# Designing a minibinder for a Roadblock-related dynein light chain

The surface this binder covers spans a helix and the neighbouring strands of a Roadblock-related dynein light chain from Hexamitinae. It is largely nonpolar, with arginines at one end of the helix and other polar side chains around the rim. The starting design, a 66-residue minibinder, lays two helices across it.

Target sequence: MISIIWIPRQNRMAEVDNYLRTISQCKGVEGIIILSADGFPIRSSLDEELTVLYSQTFSQLARKAHAMVQNLDPQDDVRLIRYRTKKHEILLAVDDQFIMITVQVPQIE

Starting design: NEEKEEAIKALRKFIEFLEEFLEEIEEEEEENEEESEEEKERERKFIEKLKQPLLQYLQMIAKQNQ

Computed backbone of the complex, before any changes:
């Protein structure tokens, strides 16, 4: 068995990018962005312009939501924000090291 | 609808891939006791932390699909 310890890991991270792209190609899903806790994009299925715009906008939202939750209960943290606009439904999954943004088309209900 | 079903399938495959990736990292840890332990730990944490929001996203889409 050829050792794939180093090469497969680099390929595995490239596969992460491919999976993100595949999900974004599903109808109703427009994109997925993974940010560092500081709000810098690490991985994105969107073009650079949209990635920067969503990253800056929603990292600020996540920081404010975190502060709001901390003010209500210092033992609590924000984990998930569902944000619905006229054109999109945006999911922010918040973690201590990463923020994931999912951009999708809202359901008509 | 069919569109949400397609996204659900893609998410499940992605989550399965991440779980396999985690298993692979743990197996390499057994055989490779090198200075890459920090890199392996960072990679492991990244994969584990990525899986959680994907599961939440999957659950949200599946519940909306009545």
């Amino acid at each position: 068995m050829i050792s794939i310890i180093w090469i497969p890991r680099q390929n595995r991270m490239a596969e992460v990018d491919n999976y993100l792209r595949t999900i974004s190609q599903c109808k109703g899903v427009e994109g997925i962005i993974i940010l560092s806790a500081d709000g810098f994009p690490i991985r994105s299925s969107l073009d650079e312009e949209l990635t920067v715009l969503y990253s800056q906008t929603f990292s600020q939202l996540a920081r404010k939501a975190h502060a709001m939750v901390q003010n209500l209960d210092p033992q609590d943290d924000v984990r998930l924000i569902r944000y619905r606009t006229k054109k999109h439904e945006i999911l922010l999954a918040v973690d201590d090291q990463f923020i994931m943004i999912t951009v999708q088309v809202p359901q008509i209900e | 609808n069919e569109e949400k079903e397609e996204a659900i399938k893609a998410l499940r495959k992605f989550i399965e891939f991440l779980e396999e990736f985690l298993e692979e990292i743990e197996e390499e840890e057994e055989e490779n006791e090198e200075e890459s332990e920090e890199e392996k730990e960072r990679e492991r944490k990244f994969i584990e932390k990525l899986k959680q929001p994907l599961l939440q996203y999957l659950q949200m889409i599946a519940k909306q699909n009545q």

All structures and binding outcomes here are computed, and none has been measured. Each design is compared with the parent sequence, the best one up to that point. Substitutions always refer to the binder.

## 1. K4L

K4L is predicted to bind better. In the binder's N-terminal loop, lysine rests against target Q107, whereas leucine settles against target G28. A glycine leaves backbone exposed, which may suit a compact nonpolar neighbour. K4L enters the parent sequence.

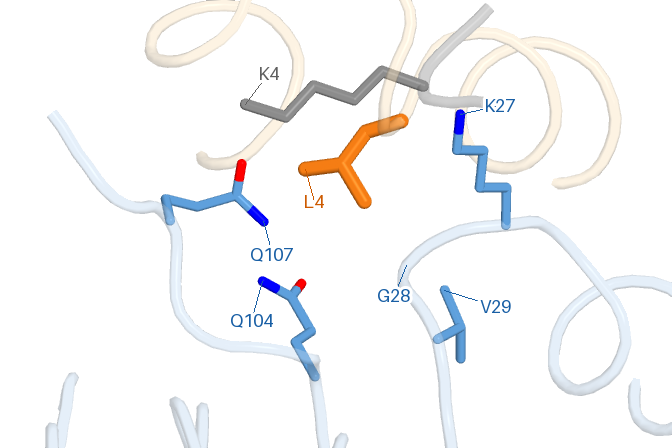
K4L is shown with target K27, G28, V29, Q104 and Q107, with the old side chain gray, the new one orange and target residues blue. Throughout, dashed lines are the polar contacts of just the one model drawn; a bond that most other predictions lack is treated as absent in the text.

## 2. Y57W

Y57W is predicted to be advantageous. From the second helix, tyrosine touches target L91, M100 and T102 and hydrogen-bonds to Q104. Tryptophan keeps that bond and the L91 and T102 contacts, and trades M100 for target I23, V29 and I32. The larger ring probably fills the nonpolar space between the target's helix and strands more completely. It is carried forward.

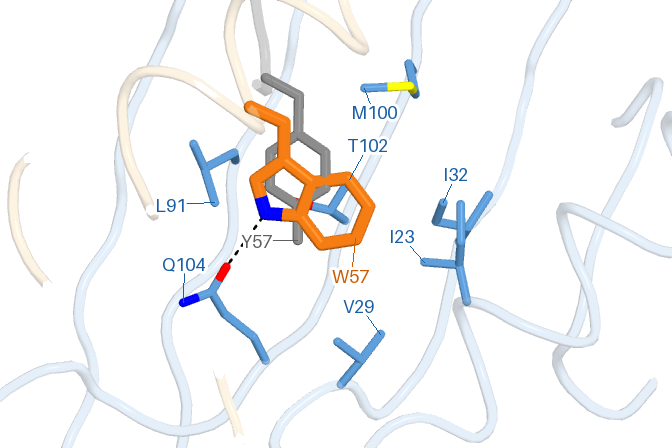
Y57W is shown with target I23, V29, I32, L91, M100, T102 and Q104.

## 3. F17A

With F17A, the design is predicted to bind far more weakly, and no reliable pose emerges. In the parent's first helix, F17 lies against target R12, E15, V16 and Y19. A methyl group presumably cannot cover this stretch of target helix. F17 stays.

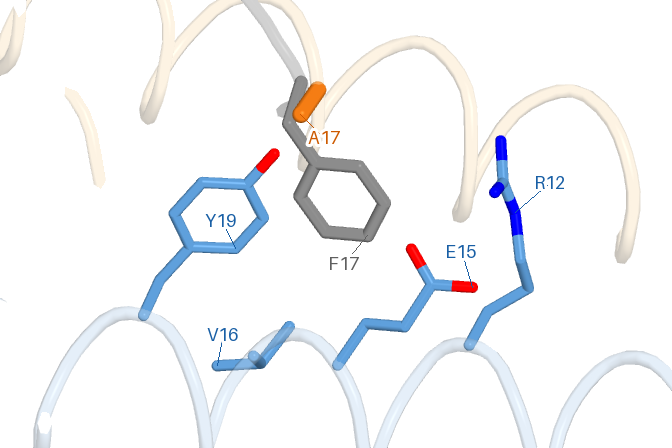
F17A, overlaid on the parent's pose, is shown with target R12, E15, V16 and Y19.

## 4. A7G, F17R, N32F

Together, A7G, F17R and N32F are predicted to be very damaging, and the binder's placement becomes uncertain. Glycine removes the methyl that meets target C26 and may loosen the first helix. Arginine replaces the F17 ring with a positive charge near target R12. Binder N32, in the connecting loop, has no lasting target contact to lose. Design 3 makes F17R a suspect, though it is not isolated. None is kept.

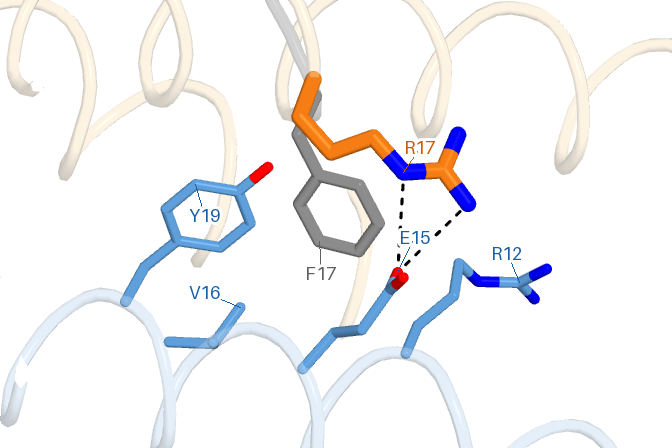
F17R is shown with target R12, E15, V16 and Y19.

## 5. P53K, W57R, I61L

The combination of P53K, W57R and I61L is predicted to bind worse. Lysine keeps proline's contacts with target A93 and M100, reaches V94 and F98, and forms a salt bridge with D95. Arginine still hydrogen-bonds to target Q104, but of tryptophan's packing partners only L91 remains. Binder position 61 loses a marginal contact. The lost nonpolar packing may outweigh the new salt bridge, and the parent is unchanged.

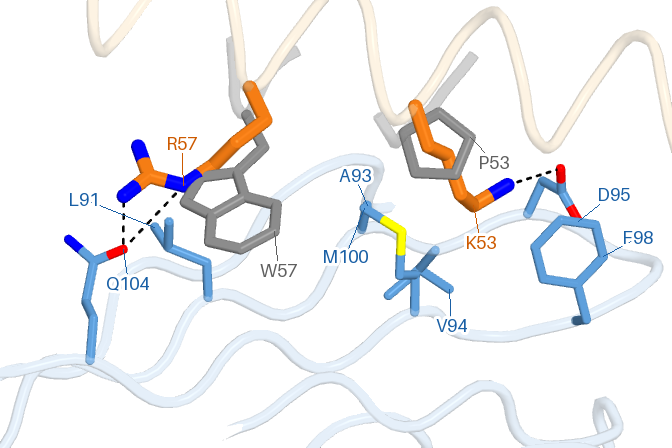
W57R and P53K are shown with target L91, A93, V94, D95, F98, M100 and Q104.

## 6. F17H

F17H is predicted to bind far worse and gives no dependable pose. Histidine offers a ring, but a smaller and more polar one. The patch around target V16 and Y19 seems to need phenylalanine's broad nonpolar face, so F17 remains.

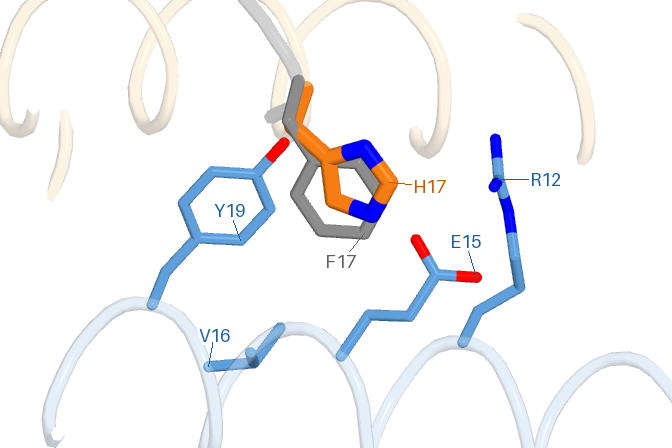
F17H, overlaid on the parent's pose, is shown with target R12, E15, V16 and Y19.

## 7. F17Q, K45R

Pairing F17Q with K45R is predicted to weaken binding greatly, leaving the pose unresolved. Binder K45 only grazes target Q97, and arginine preserves its charge. Swapping the F17 ring for a polar amide is the likelier cause, given the single substitutions already tried there. Both are dropped.

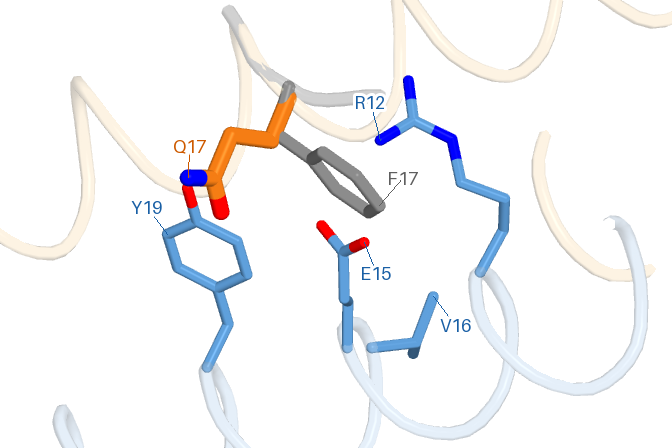
F17Q, overlaid on the parent's pose, is shown with target R12, E15, V16 and Y19.

## 8. F21L, R42E, I47Y

The design carrying F21L, R42E and I47Y is predicted to bind more tightly. In the first helix, L21 keeps phenylalanine's contact with target R12 but gives up M13 and V16. In the second, Y47 brushes those residues, as isoleucine does, and also target P8 and R12. E42 touches target W6, where arginine has no steady partner.

Binder E28 and E43 also gain salt bridges to target R12. Better charge pairing is a plausible explanation, but no single substitution can be credited. All three join the parent sequence.

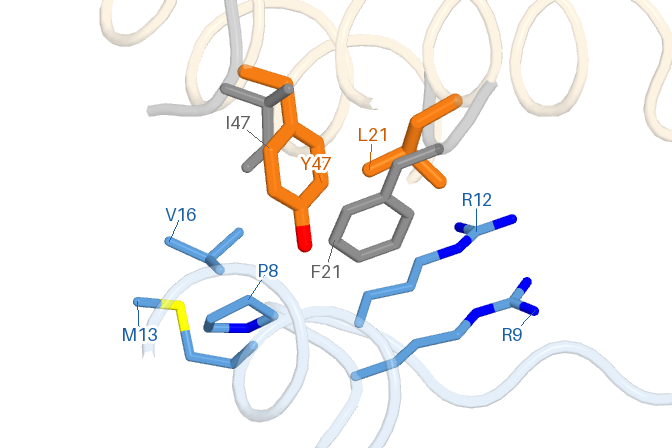
F21L and I47Y are shown with target P8, R9, R12, M13 and V16.

## 9. E24F, P53M

E24F with P53M is predicted to bind better. Phenylalanine replaces a salt bridge to target R12 with packing against it, a pairing that suits arginine's flat charged group. Proline touches only target M100 in this parent, while methionine also reaches A93 and F98 and may steady the second helix by restoring a backbone hydrogen-bond donor. Either substitution could account for the gain, and both are carried forward.

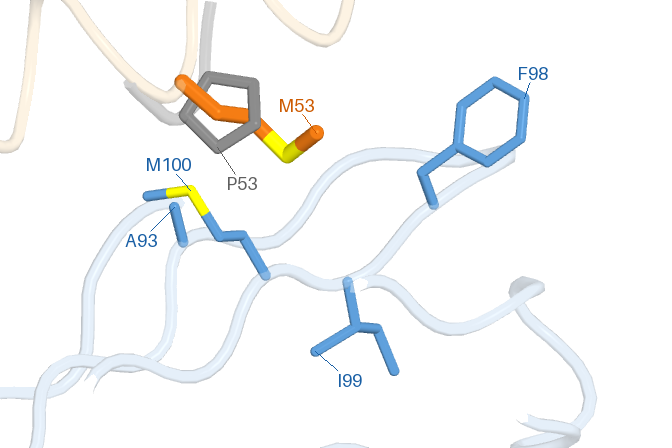
P53M is shown with target A93, F98, I99 and M100.

## 10. E43Q

E43Q is predicted to be severely damaging, with no trustworthy pose. From the second helix, E43 forms salt bridges with target R9 and R12. Glutamine is nearly the same shape but neutral, which points to the negative charge as the important feature. E43 is retained.

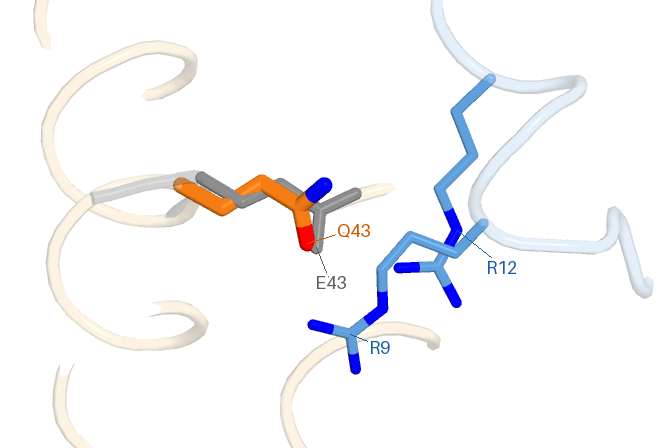
E43Q, overlaid on the parent's pose, is shown with target R9 and R12.

## 11. F17A

On the current parent, F17A is again predicted to bind far more weakly, without a settled pose. The ring now lies against target I7, E15 and Y19. The intervening substitutions apparently do not make up for its loss, and it stays.

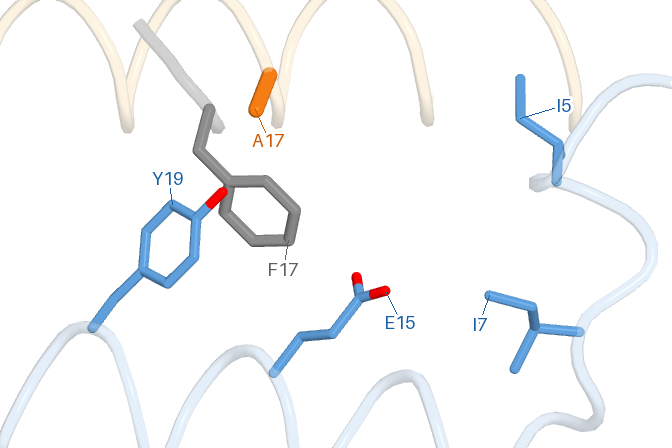
F17A is shown with target I5, I7, E15 and Y19.

## 12. I25V, K40L, M60V

I25V, K40L and M60V together are predicted to be tolerated, with little change in binding. Binder positions 25 and 40 make at most glancing contact with target R9 or R12, before and after. V60 meets target R82 and L91 just as methionine does, which may explain why the shorter side chain suffices. With no clear gain, the parent stands.

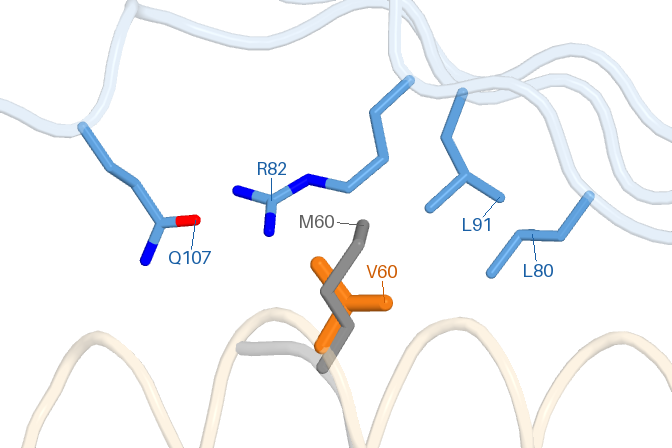
M60V is shown with target L80, R82, L91 and Q107.

## 13. F17Q, L21F, Y47L

Combining F17Q, L21F and Y47L is predicted to bind far worse, and the binder cannot be placed reliably. L21F restores the starting residue beside target R12, and Y47L alters a side chain with only light contacts. Losing the F17 ring from target I7, E15 and Y19 could be enough to explain the result, although the others may contribute. None is adopted.

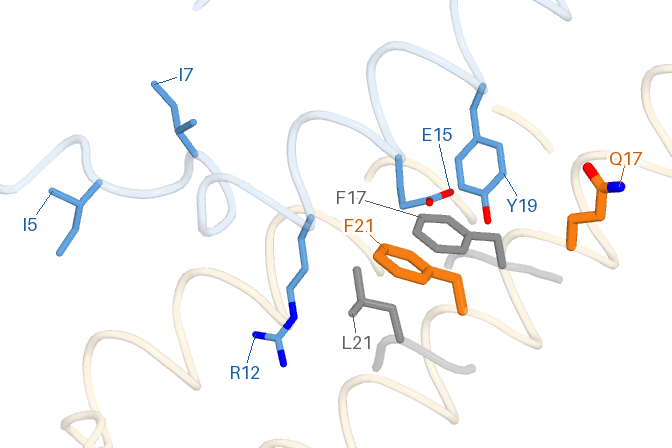
F17Q and L21F are shown with target I5, I7, R12, E15 and Y19.

## 14. L21F, L50F, W57Q

A large loss of binding is predicted for L21F, L50F and W57Q together, with no convincing pose. Glutamine is too small and polar to reproduce tryptophan's packing, which here includes target I23, I32, L91 and M100. F50 might crowd target I34, which L50 already touches, and F21 adds bulk by target R12. The effects cannot be separated, and all are discarded.

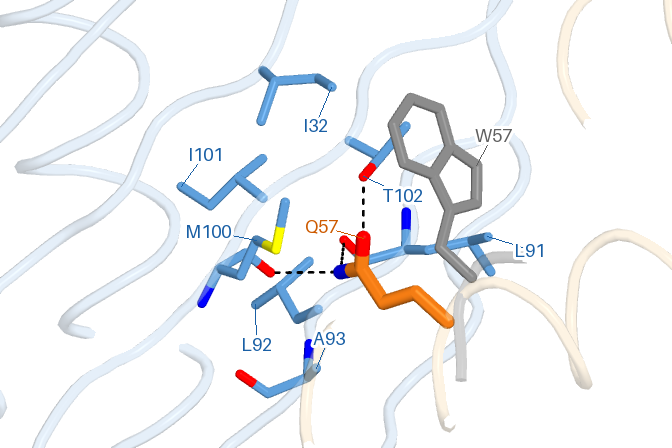
W57Q is shown with target I32, L91, L92, A93, M100, I101 and T102.

## 15. I25V, M60V

I25V plus M60V is predicted to bind about as well as the parent. V25 skims target R12 and V60 touches target R82 and L91, like the residues they replace. The match with design 12 suggests that K40L makes little difference there. The parent is kept.

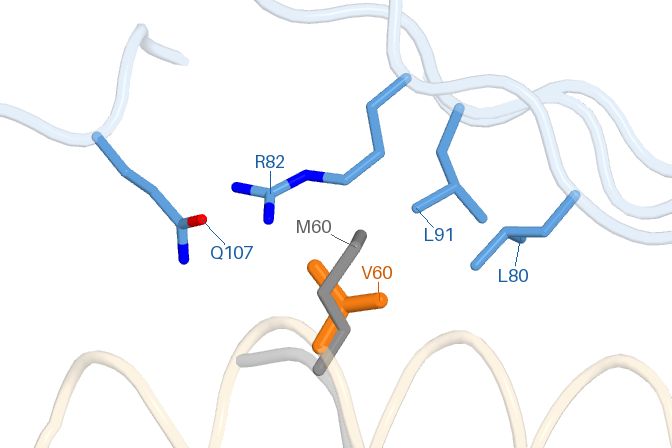
M60V is shown with target L80, R82, L91 and Q107.

## 16. A7L

A7L is predicted to be roughly neutral. Early in the first helix, leucine turns alanine's faint contacts with target C26 and V29 into firmer packing. However, binder L4, A10 and W57 lose contact with target G28, I23 and V29, respectively. The gains and losses may cancel, and A7 stays.

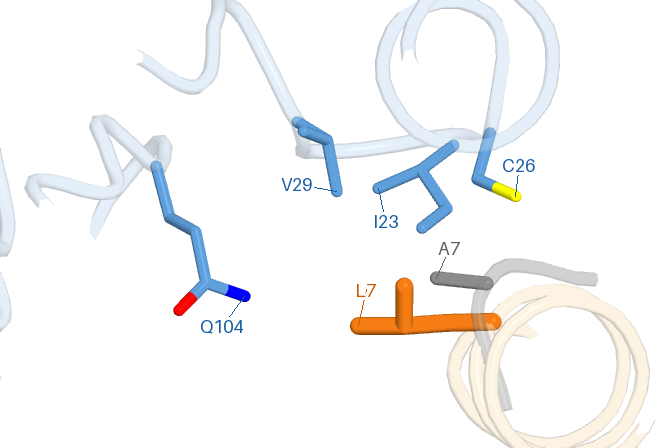
A7L is shown with target I23, C26, V29 and Q104.

## 17. W57R

W57R alone is predicted to bind far more weakly. Arginine holds on to target L91 and the hydrogen bond with Q104, but loses I23, V29, I32, M100 and T102. Since the bond survives, tryptophan's advantage probably lies in its nonpolar packing, a reading that also fits the tyrosine and glutamine designs. W57 remains.

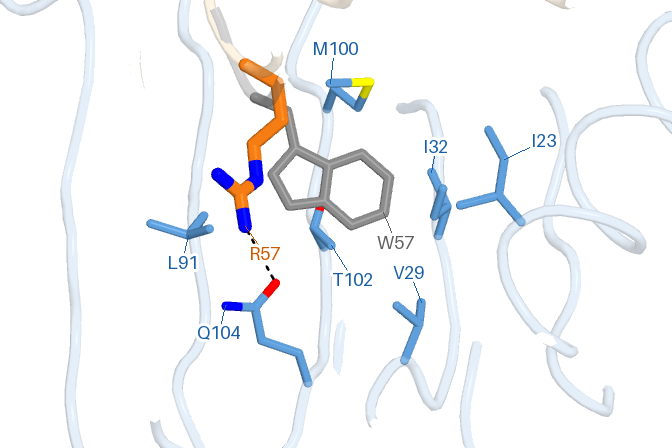
W57R is shown with target I23, V29, I32, L91, M100, T102 and Q104.

## 18. L11V, I25V

L11V with I25V is predicted to be tolerated, leaving binding essentially level. V11 still meets target I23, and V25 stays marginal. Binder W57 loses contact with target I23, V29 and I32, while A7, M53 and L54 gain contacts, so the contacts do not fully explain the unchanged outcome. Neither substitution is taken up.

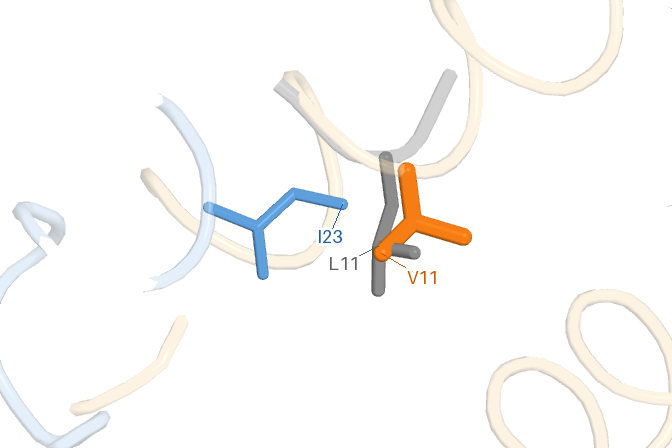
L11V is shown with target I23.

## 19. A10G, L21D, Q56L

The set A10G, L21D and Q56L is predicted to be highly damaging and yields no reliable pose. Glycine removes the methyl facing target I23. Aspartate replaces leucine's packing on target R12 with a short charged group, and like glycine it favors helices poorly. Binder Q56 only brushes target R79 and A93. A destabilized first helix is one possible cause, and the parent is unchanged.

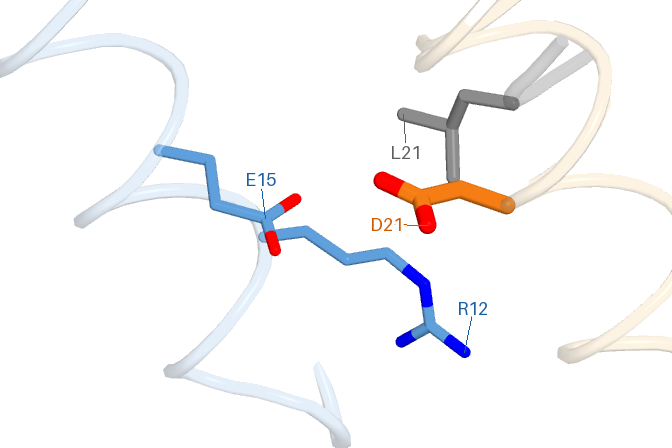
L21D is shown with target R12 and E15.

## The final design

The best sequence overall is design 9, which carries K4L, F21L, E24F, R42E, I47Y, P53M and Y57W. It is predicted to bind far better than the starting design, with a confidently modelled interface.

Final sequence: NEELEEAIKALRKFIEFLEELLEFIEEEEEENEEESEEEKEEERKFYEKLKQMLLQWLQMIAKQNQ

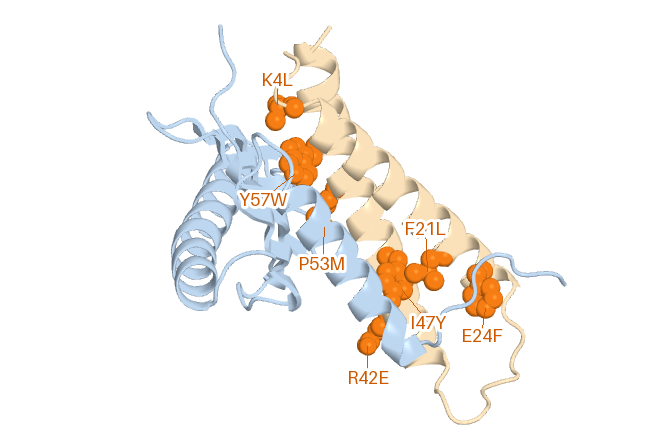
The whole final complex is shown with the target pale blue, the binder pale orange and side chains that differ from the start as orange spheres.

## What this target wants from a binder

The predictions favor phenylalanine at binder position 17, against target I7, E15 and Y19, and tryptophan at 57, between the target's helix and strands. They also favor a negative charge at 43, paired with target R9 and R12. Single substitutions support all three.

Leucine is preferred to lysine at binder position 4, near target G28. Methionine at 53, over target A93, F98 and M100, and L21 and F24, beside target R12, are supported only as parts of combinations, as are E42 and Y47. Binder F14, F46 and L50 add nonpolar packing and K49 pairs with target D95 and D96, but none is tested alone. Binder positions 7, 11, 25, 40 and 60 accept the aliphatic replacements tried, without a predicted gain.

The changes to avoid, according to the predictions, are small or polar side chains at 17, arginine and probably glutamine at 57, and removal of the charge at 43. Glycine in the first helix and aspartate at 21 also warrant caution, though they appear only alongside other substitutions.